# Designing a minibinder against Planctomycetota dihydrofolate reductase

The target is dihydrofolate reductase from a Planctomycetota bacterium.

Target sequence: MSFAIVVAVDNENGIGKNGALPWRLSADLKYFAQLTKQTNGLPPTVIMGRKTYASIPEKFRPLPERRNVVISRQADLAYAGAEIAHSLQEALDLVAADAAPIYVIGGGQIYAEALKHPHCGNLFITHVDRNADCDVFFPNYSRFKLVSEQDSLTEGDISFKFCKWRA

Starting binder sequence: QEPLTPEQKEEFQWLGVYFFLQQARGSRIGDYDDEEGNSVLVELLKKFMKKMDKATTLEEARRLFDEYMREAVEYARSRQ

Predicted complex (target, then binder):
């Protein structure tokens, strides 16, 4: 099976600043929602770390129309409507029998682990044409090749592109 | 002022969640469980959700969402 990573990066592969994001692109929010619901007839899986999941207000968890898998090392953790795995490999094993698309949606340590995984086949990267002075970075992905890019878009003073990279 | 439909209100609330999720993904994560949640972002989202619940026009909903995004980005860009 193959999985994909979904992330937005600035010109220096920055993904965050001060525990947050130093840009806003409403088009990227809509793109994320559409991409991670894109199905081959089965609901896609989204895999995320516990801190990422727990930051979503409870009323809006789990993300609808998607199988939510949460990675945590805590024993006996439970979230209604989500499945718990204790590593990226365990999360992948949990969903291996489904033919549904699989998306890893962060954060930074999970991205680093996922990029090294032999089954990481695609990266869906929003390239934000900005130097945002980030303090958290997406790891080196030089083993992937750009295979698709959409036309550049502009929102306010920010230019960006939706790109697909393949191993 | 165009009235805000329940469907439009829910759409703004989900955009708020997706923006919050995008913000939270930008956080530093060490071990899967080790990173502290960002209480400022949680409070900004709660503030937005409370105001959006009471919104009655489409223009008001757009303004509230834009205000929420601006406040969160200003926080990210500020020196801590």
């Amino acid at each position: 099976m193959s999985f994909a990573i979904v992330v937005a990066v600035d010109n220096e592969n920055g993904i965050g600043k001060n525990g947050a994001l130093p840009w806003r692109l409403s088009a990227d929010l809509k793109y994320f929602a559409q991409l991670t619901k894109q199905t081959n007839g089965l609901p896609p899986t989204v895999i995320m770390g516990r801190k990422t999941y727990a930051s979503i207000p409870e009323k809006f968890r789990p993300l609808p129309e998607r199988r939510n898998v949460v990675i945590s090392r805590q024993a006996d953790l439970a979230y209604a409507g989500a499945e718990i795995a204790h590593s990226l490999q365990e999360a992948l094993d949990l969903v291996a029998a489904d033919a549904a698309p699989i998306y890893v949606i962060g954060g930074g340590q999970i991205y680093a682990e996922a990029l090294k995984h032999p089954h990481c086949g695609n990266l869906f990267i929003t390239h934000v044409d900005r130097n945002a002075d980030c303090d958290v970075f997406f790891p080196n992905y030089s083993r992937f090749k750009l295979v698709s890019e959409q036309d550049s878009l502009t929102e306010g003073d920010i230019s960006f592109k939706f790109c697909k990279w393949r191993a | 002022q165009e009235p805000l439909t329940p469907e439009q209100k829910e759409e703004f609330q989900w955009l708020g969640v997706y923006f919050f999720l995008q913000q939270a993904r930008g956080s530093r994560i060490g071990d899967y469980d080790d990173e502290e949640g960002n209480s400022v972002l949680v409070e900004l989202l709660k503030k937005f959700m409370k105001k959006m619940d009471k919104a009655t026009t489409l223009e008001e909903a757009r303004r509230l969402f834009d205000e929420y995004m601006r406040e969160a980005v200003e926080y990210a860009r500020s020196r801590q």

Every structure and binding effect described here is computed, not measured.

## Step 1

Leu21Lys + Arg28His + Asp33Glu scores far below the starting design, which remains the incumbent. Binder Leu21, in helix 1, rests against the target's Ile56 and Leu63, and lysine brings a charge into that hydrophobic patch. In the binder's loop, Glu33 forms a salt bridge with target Arg73 but gives up aspartate's bridge to Arg50 and hydrogen bond to Ser72. His28 keeps the contact with target Val136. The changes at 21 and 33 are both plausible causes.

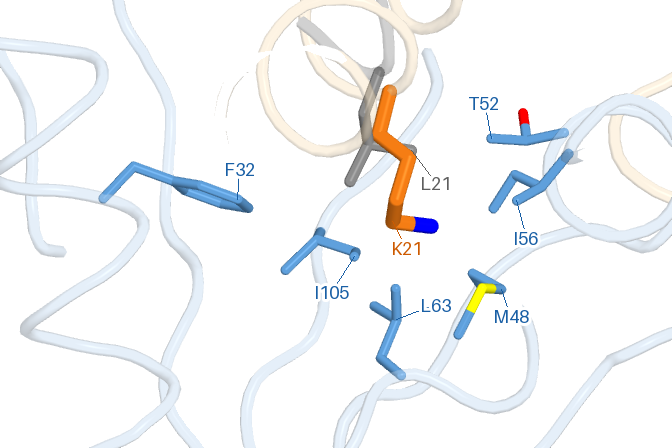
Leu21Lys near target Phe32, Thr52, Ile56 and Leu63, with the old side chain gray, the new one orange and target residues blue. The close-ups each come from a single predicted structure, whose polar contacts are dashed; some don't hold up in repeat predictions, and the text doesn't count them.

## Step 2

Trp14Tyr + Met69Gln is a predicted gain and becomes the incumbent. Tyrosine in helix 1 preserves an aromatic contact with the target's Phe60 and Pro64, while glutamine in helix 3 lies against target Arg24, as methionine did. Elsewhere, binder Tyr75 gains a hydrogen bond to the backbone of target Asn18. With their own partners unchanged, neither mutation clearly explains the gain.

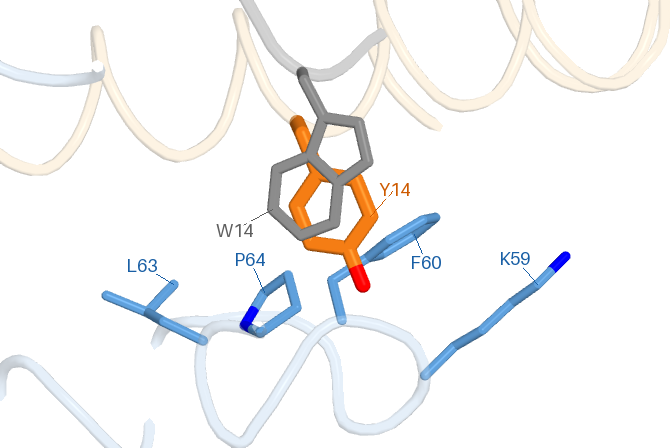
Trp14Tyr beside target Lys59, Phe60, Leu63 and Pro64.

## Step 3

Gln22Phe is predicted to bind worse than the incumbent. The glutamine, in helix 1, hydrogen-bonds to the side chain and backbone of target Asp28. Phenylalanine trades those bonds for contact with the target's Leu21, Asp28, Leu29 and Phe32. A large ring may crowd this site, particularly against an aspartate it cannot pair with.

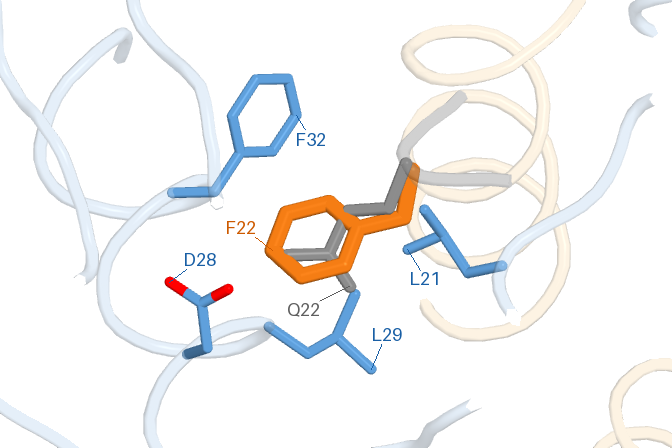
Gln22Phe among target Leu21, Asp28, Leu29 and Phe32.

## Step 4

A large predicted loss follows Ala24Glu + Ala72His + Ala76Trp. Binder Ala76, in helix 3, fits against the target's Ala20, Leu21 and Pro22, with a backbone hydrogen bond to Asn18. Tryptophan loses that bond and the Leu21 contact, and binder Val73 slips off target Pro22 and Trp23. Glu24 only grazes the target, and His72 makes no lasting contact. Bulk at 76 may push the helix away, though it is not tested alone.

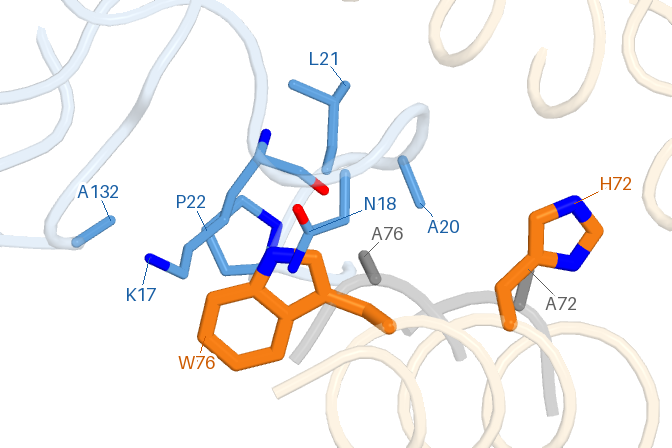
Ala76Trp and Ala72His, shown with target Asn18, Ala20, Leu21 and Pro22.

## Step 5

Leu21Tyr + Met49Glu is far inferior to the incumbent by the score. Tyrosine retains leucine's target partners, Phe32, Ile56 and Leu63, and also reaches Met48, Thr52 and Ile105. In helix 2, Glu49 sets a charge against target Pro57 and Phe60, where methionine was. Either mutation could be costly, but together with step 1 this suggests that binder position 21 suits a medium-sized, nonpolar side chain.

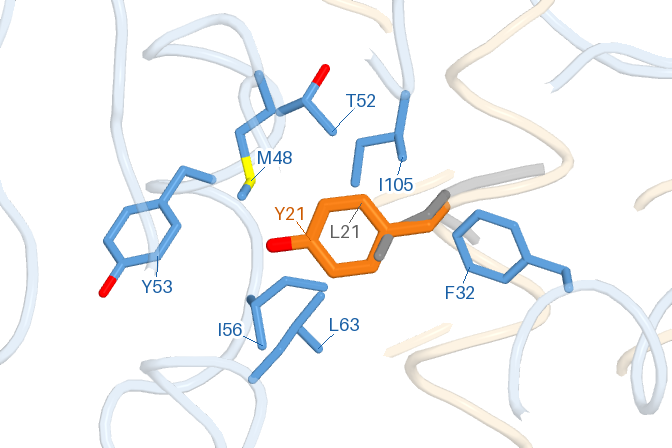
Leu21Tyr amid target Phe32, Met48, Thr52, Ile56, Leu63 and Ile105.

## Step 6

Arg28Leu + Leu45Gln scores level with the incumbent and is not kept. The loop arginine only brushes target Gln109, whereas leucine nestles against Ile15, Gly107, Gly108, Tyr111 and Val136. Gln45, in helix 2, stays on target Pro57 and adds a hydrogen bond to the Ser55 backbone. The contacts do not explain why these additions bring no net benefit.

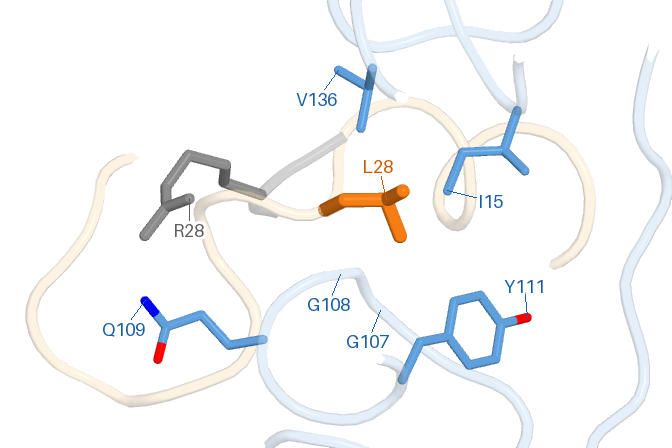
Arg28Leu near target Ile15, Gly107, Gly108, Tyr111 and Val136.

## Step 7

Gln22Ile + Ile29Pro + Glu36Gly is predicted to strengthen binding and becomes the incumbent. Isoleucine gives up the hydrogen bonds to target Asp28 and sits against Leu29 and Phe32. Those bonds are therefore dispensable here, which suggests that size or shape was phenylalanine's problem in step 3.

In the binder's loop, Pro29 meets target Gly108 and Gly36 lightly touches Thr52, where neither predecessor held a contact. Binder Asp34 and Glu35 gain hydrogen bonds to target Lys51 and Gln109, respectively. Proline's rigidity and glycine's freedom may reshape the loop, but no single mutation can take the credit.

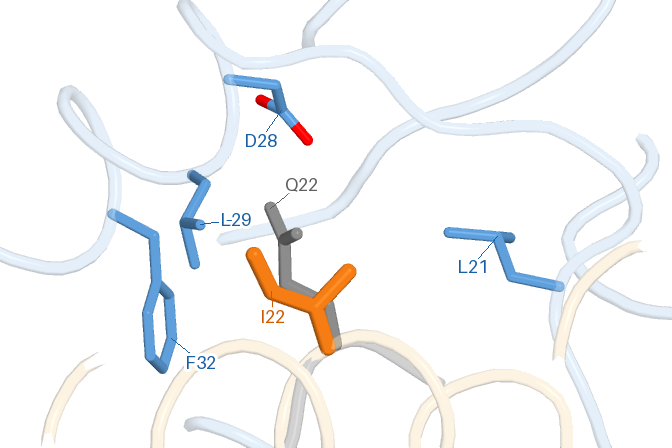
Gln22Ile beside target Leu21, Asp28, Leu29 and Phe32.

## Step 8

Arg77Leu makes no appreciable predicted difference, so the incumbent stays. The arginine, in helix 3, hydrogen-bonds to the backbone of target Pro22 but lies near the like charge of Arg130. Leucine still touches Pro22 while shedding both the bond and the repulsion, effects that may cancel.

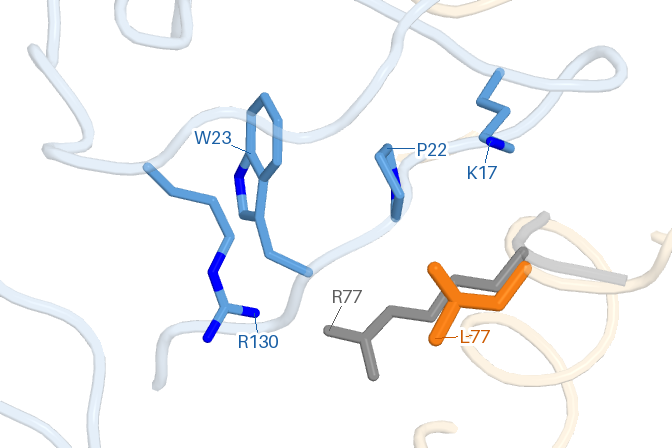
Arg77Leu near target Pro22, Trp23 and Arg130.

## Step 9

Phe20Tyr + Ser27Ala + Pro29Lys ties with the incumbent and is set aside. Tyrosine in helix 1 adds a hydrogen bond to target Ser55, which phenylalanine already touches. Binder position 27 has only glancing contacts either way, and Lys29 loses proline's contact with target Gly108. Proline appears replaceable, unless another mutation offsets its loss.

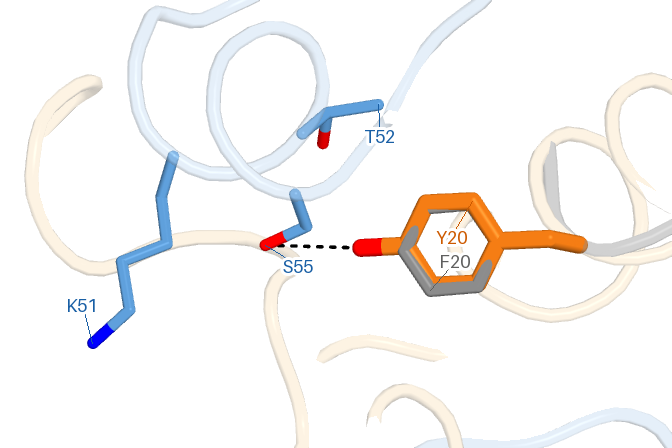
Phe20Tyr beside target Lys51, Thr52 and Ser55.

## Step 10

Pro29Ile + Arg77Glu leaves predicted binding about the same, and the incumbent holds. Ile29 leans on target Lys51 instead of Gly108. Glu77 loses the hydrogen bond to target Pro22 but turns the repulsion with Arg130 into a salt bridge. Since positive, neutral and negative residues at binder position 77 all score similarly, that charge pairing probably matters little.

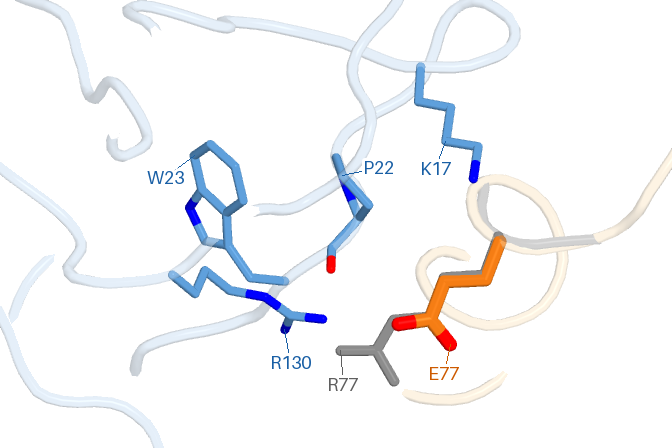
Arg77Glu near target Pro22, Trp23 and Arg130.

## Step 11

Gly26Trp + Glu35Leu + Gln69Ser is predicted to weaken binding, and none is retained. Tryptophan in helix 1 presses on target Ile15 and Gly16, where glycine made only faint contacts. Leu35 abandons target Gly107, Gly108 and Gln109, including a hydrogen bond to the Gln109 backbone. Ser69 hydrogen-bonds to target Arg24. Crowding at 26 or a loosened loop at 35 could account for the loss.

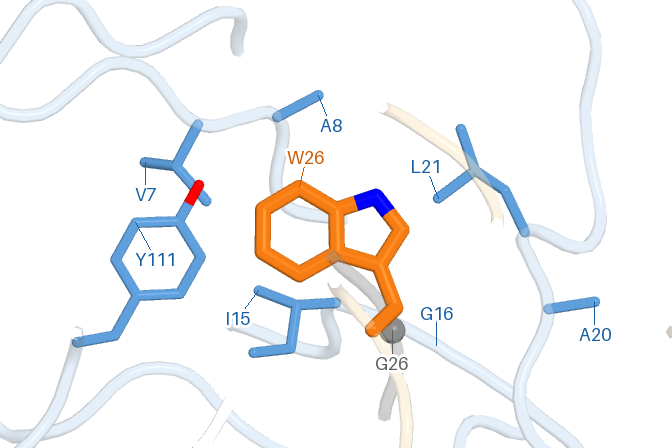
Gly26Trp near target Ile15, Gly16, Ala20 and Leu21.

## Step 12

With Tyr14Glu + Leu41Ile + Arg79Asp, the score is essentially unchanged and the incumbent stays. Glu14 keeps target Phe60 but loses Pro64, and Ile41, in helix 2, has a lighter hold on target Ala20 than leucine did. Binder position 79, near the chain's end, has no stable target contact before or after. An aromatic ring at 14 seems optional.

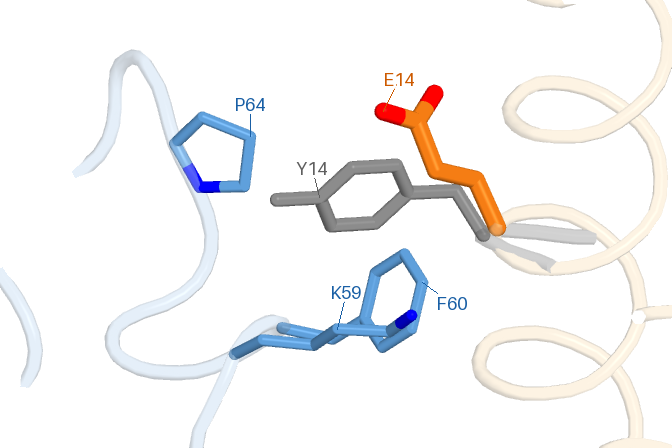
Tyr14Glu beside target Lys59, Phe60 and Pro64.

## Step 13

Phe20Tyr + Phe65Met scores on a par with the incumbent and is not adopted. Tyrosine again hydrogen-bonds to target Ser55, while methionine in helix 3 loses phenylalanine's contact with target Leu29. As in step 9, the added bond comes with no net gain, perhaps because water serves the serine equally well.

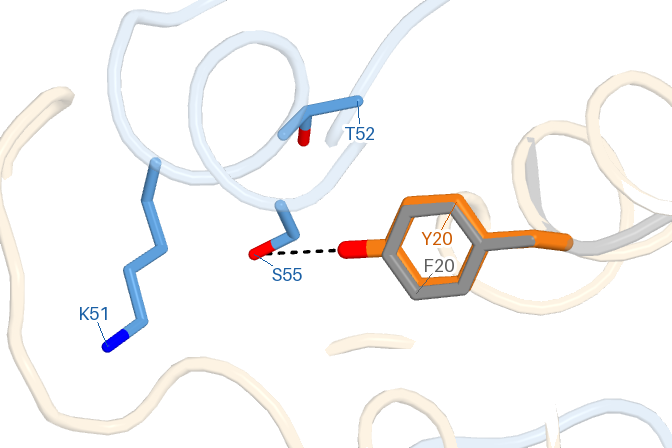
Phe20Tyr with target Lys51, Thr52 and Ser55.

## Step 14

Glu35Gln is superior by the score and becomes the incumbent. This loop residue stays against target Gln109 but loses its hydrogen bond there and its contacts with Gly107 and Gly108. Meanwhile, binder Arg25 and Ser27 gain backbone-to-backbone hydrogen bonds with target Gly108. Removing the charge while keeping a polar side chain of similar length may let the neighboring backbone settle closer. Leucine also removed the charge in step 11, but it drifted from Gln109 and came with other mutations.

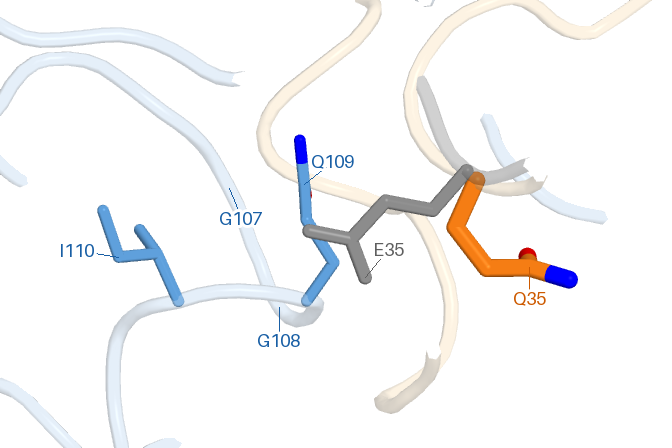
Glu35Gln beside target Gly107, Gly108, Gln109 and Ile110.

## Step 15

Arg28Trp scores below the incumbent. By this stage, the binder's arginine forms a salt bridge with target Asp135 and a backbone hydrogen bond with Gln109. Tryptophan exchanges both for contact with Gly108 and Val136, and binder Arg25 and Ser27 each lose a hydrogen bond to target Gly108. Leucine was tolerated in step 6, when arginine was scarcely engaged, so the cost probably reflects disruption of the loop's newer arrangement.

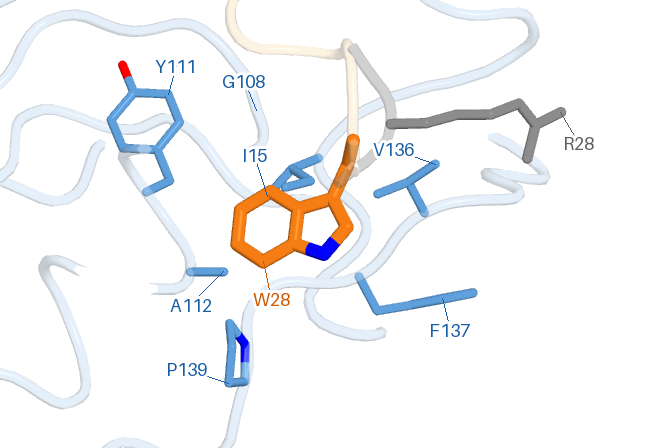
Arg28Trp near target Ile15, Gly108, Tyr111 and Val136.

## Step 16

Val17Leu is predicted to bind far worse than the incumbent. Valine, in helix 1, fits against the target's Ile56 and Phe60. Leucine keeps Ile56 but swaps Phe60 for Leu63, and the backbone bonds from binder Arg25 and Ser27 to target Gly108 disappear. The site seems tight enough that a slightly longer side chain shifts the helix and the loop beyond it.

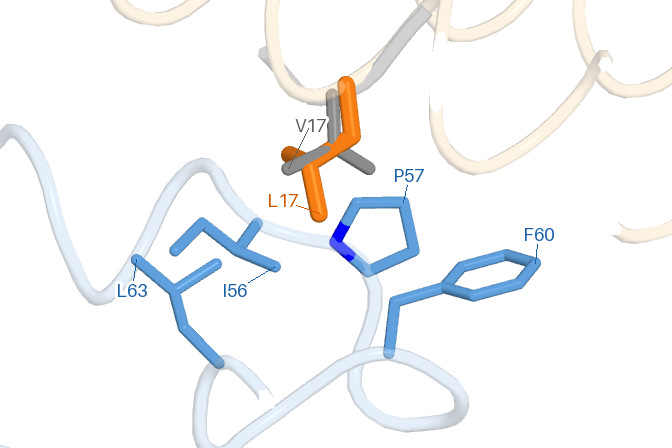
Val17Leu among target Ile56, Pro57, Phe60 and Leu63.

## Step 17

Gly36Ala + Val42Ile + Val73Ile is a predicted loss and is dropped. In the loop, Ala36 touches target Lys51 but lacks glycine's backbone hydrogen bond to Thr52. Ile42, in helix 2, makes firmer contact with target Ser55, and Ile73, in helix 3, keeps target Pro22, Trp23 and Arg24. Binder Ser27 and Arg28 lose backbone bonds to target Gly108 and Gln109. The loop may need glycine's flexibility, although either larger isoleucine could also contribute.

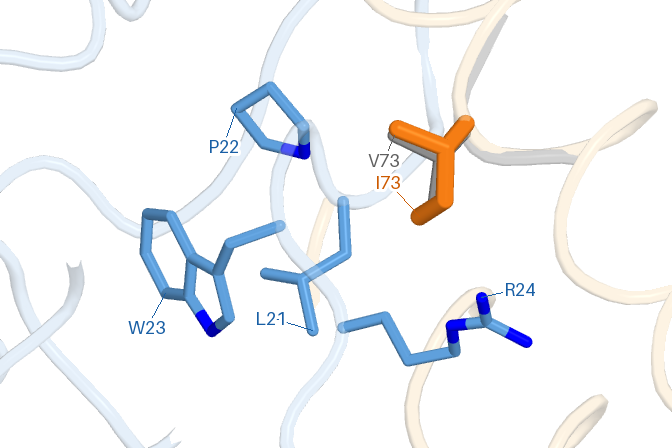
Val73Ile beside target Leu21, Pro22, Trp23 and Arg24.

## Step 18

Gly37Glu is inferior to the incumbent by the score. Glycine only skims target Lys51 and Ser55, whereas glutamate lies against Lys51 and hydrogen-bonds to Ser55. However, binder Arg25, Ser27 and Arg28 lose their backbone bonds to target Gly108 and Gln109. The local additions apparently do not repay the disturbance to the loop.

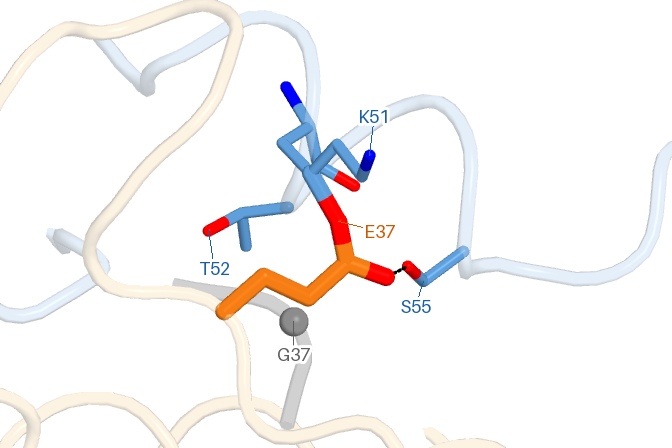
Gly37Glu near target Lys51, Thr52 and Ser55.

## What this target wants from a binder

The best design is the incumbent from step 14, carrying Trp14Tyr + Gln22Ile + Ile29Pro + Glu35Gln + Glu36Gly + Met69Gln. It scores far above the start, and its interface is predicted with confidence.

Final binder sequence: QEPLTPEQKEEFQYLGVYFFLIQARGSRPGDYDDQGGNSVLVELLKKFMKKMDKATTLEEARRLFDEYQREAVEYARSRQ

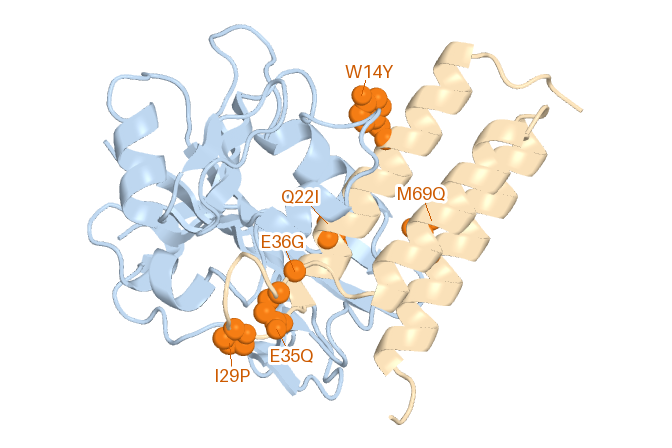
The final complex, with the target pale blue, the binder pale orange and side chains that differ from the start as orange spheres.

In helix 1, the predictions favor closely fitted hydrophobic side chains: binder Val17, Leu21 and Ile22 against the target's Leu29, Phe32, Ile56, Phe60 and Leu63. Valine at 17 has the clearest support. Binder Tyr18 also hydrogen-bonds to target Arg66, but is never varied.

Around the loop, they favor preserving the backbone bonds from binder Arg25, Ser27 and Arg28 to target Gly108 and Gln109. The design that does so has neutral, polar Gln35 and glycines at 36 and 37. Salt bridges join binder Arg25 to target Asp28, binder Arg28 to target Asp135, and binder Asp33 to target Arg50, while binder Tyr32 hydrogen-bonds to target Glu113.

In helix 3, they favor keeping the small Val73 and Ala76 against the target loop from Asn18 to Arg24, though this evidence comes from combined mutations. Binder positions 14, 20, 29 and 77 appear more permissive.

The predictions argue against extra bulk at binder positions 17, 22, 28 and 37 and, less directly, against bulk at 26, 36 and 76 or charged or larger residues at 21. Added contacts alone are a poor guide, especially when they come at the expense of the loop's backbone hydrogen bonds.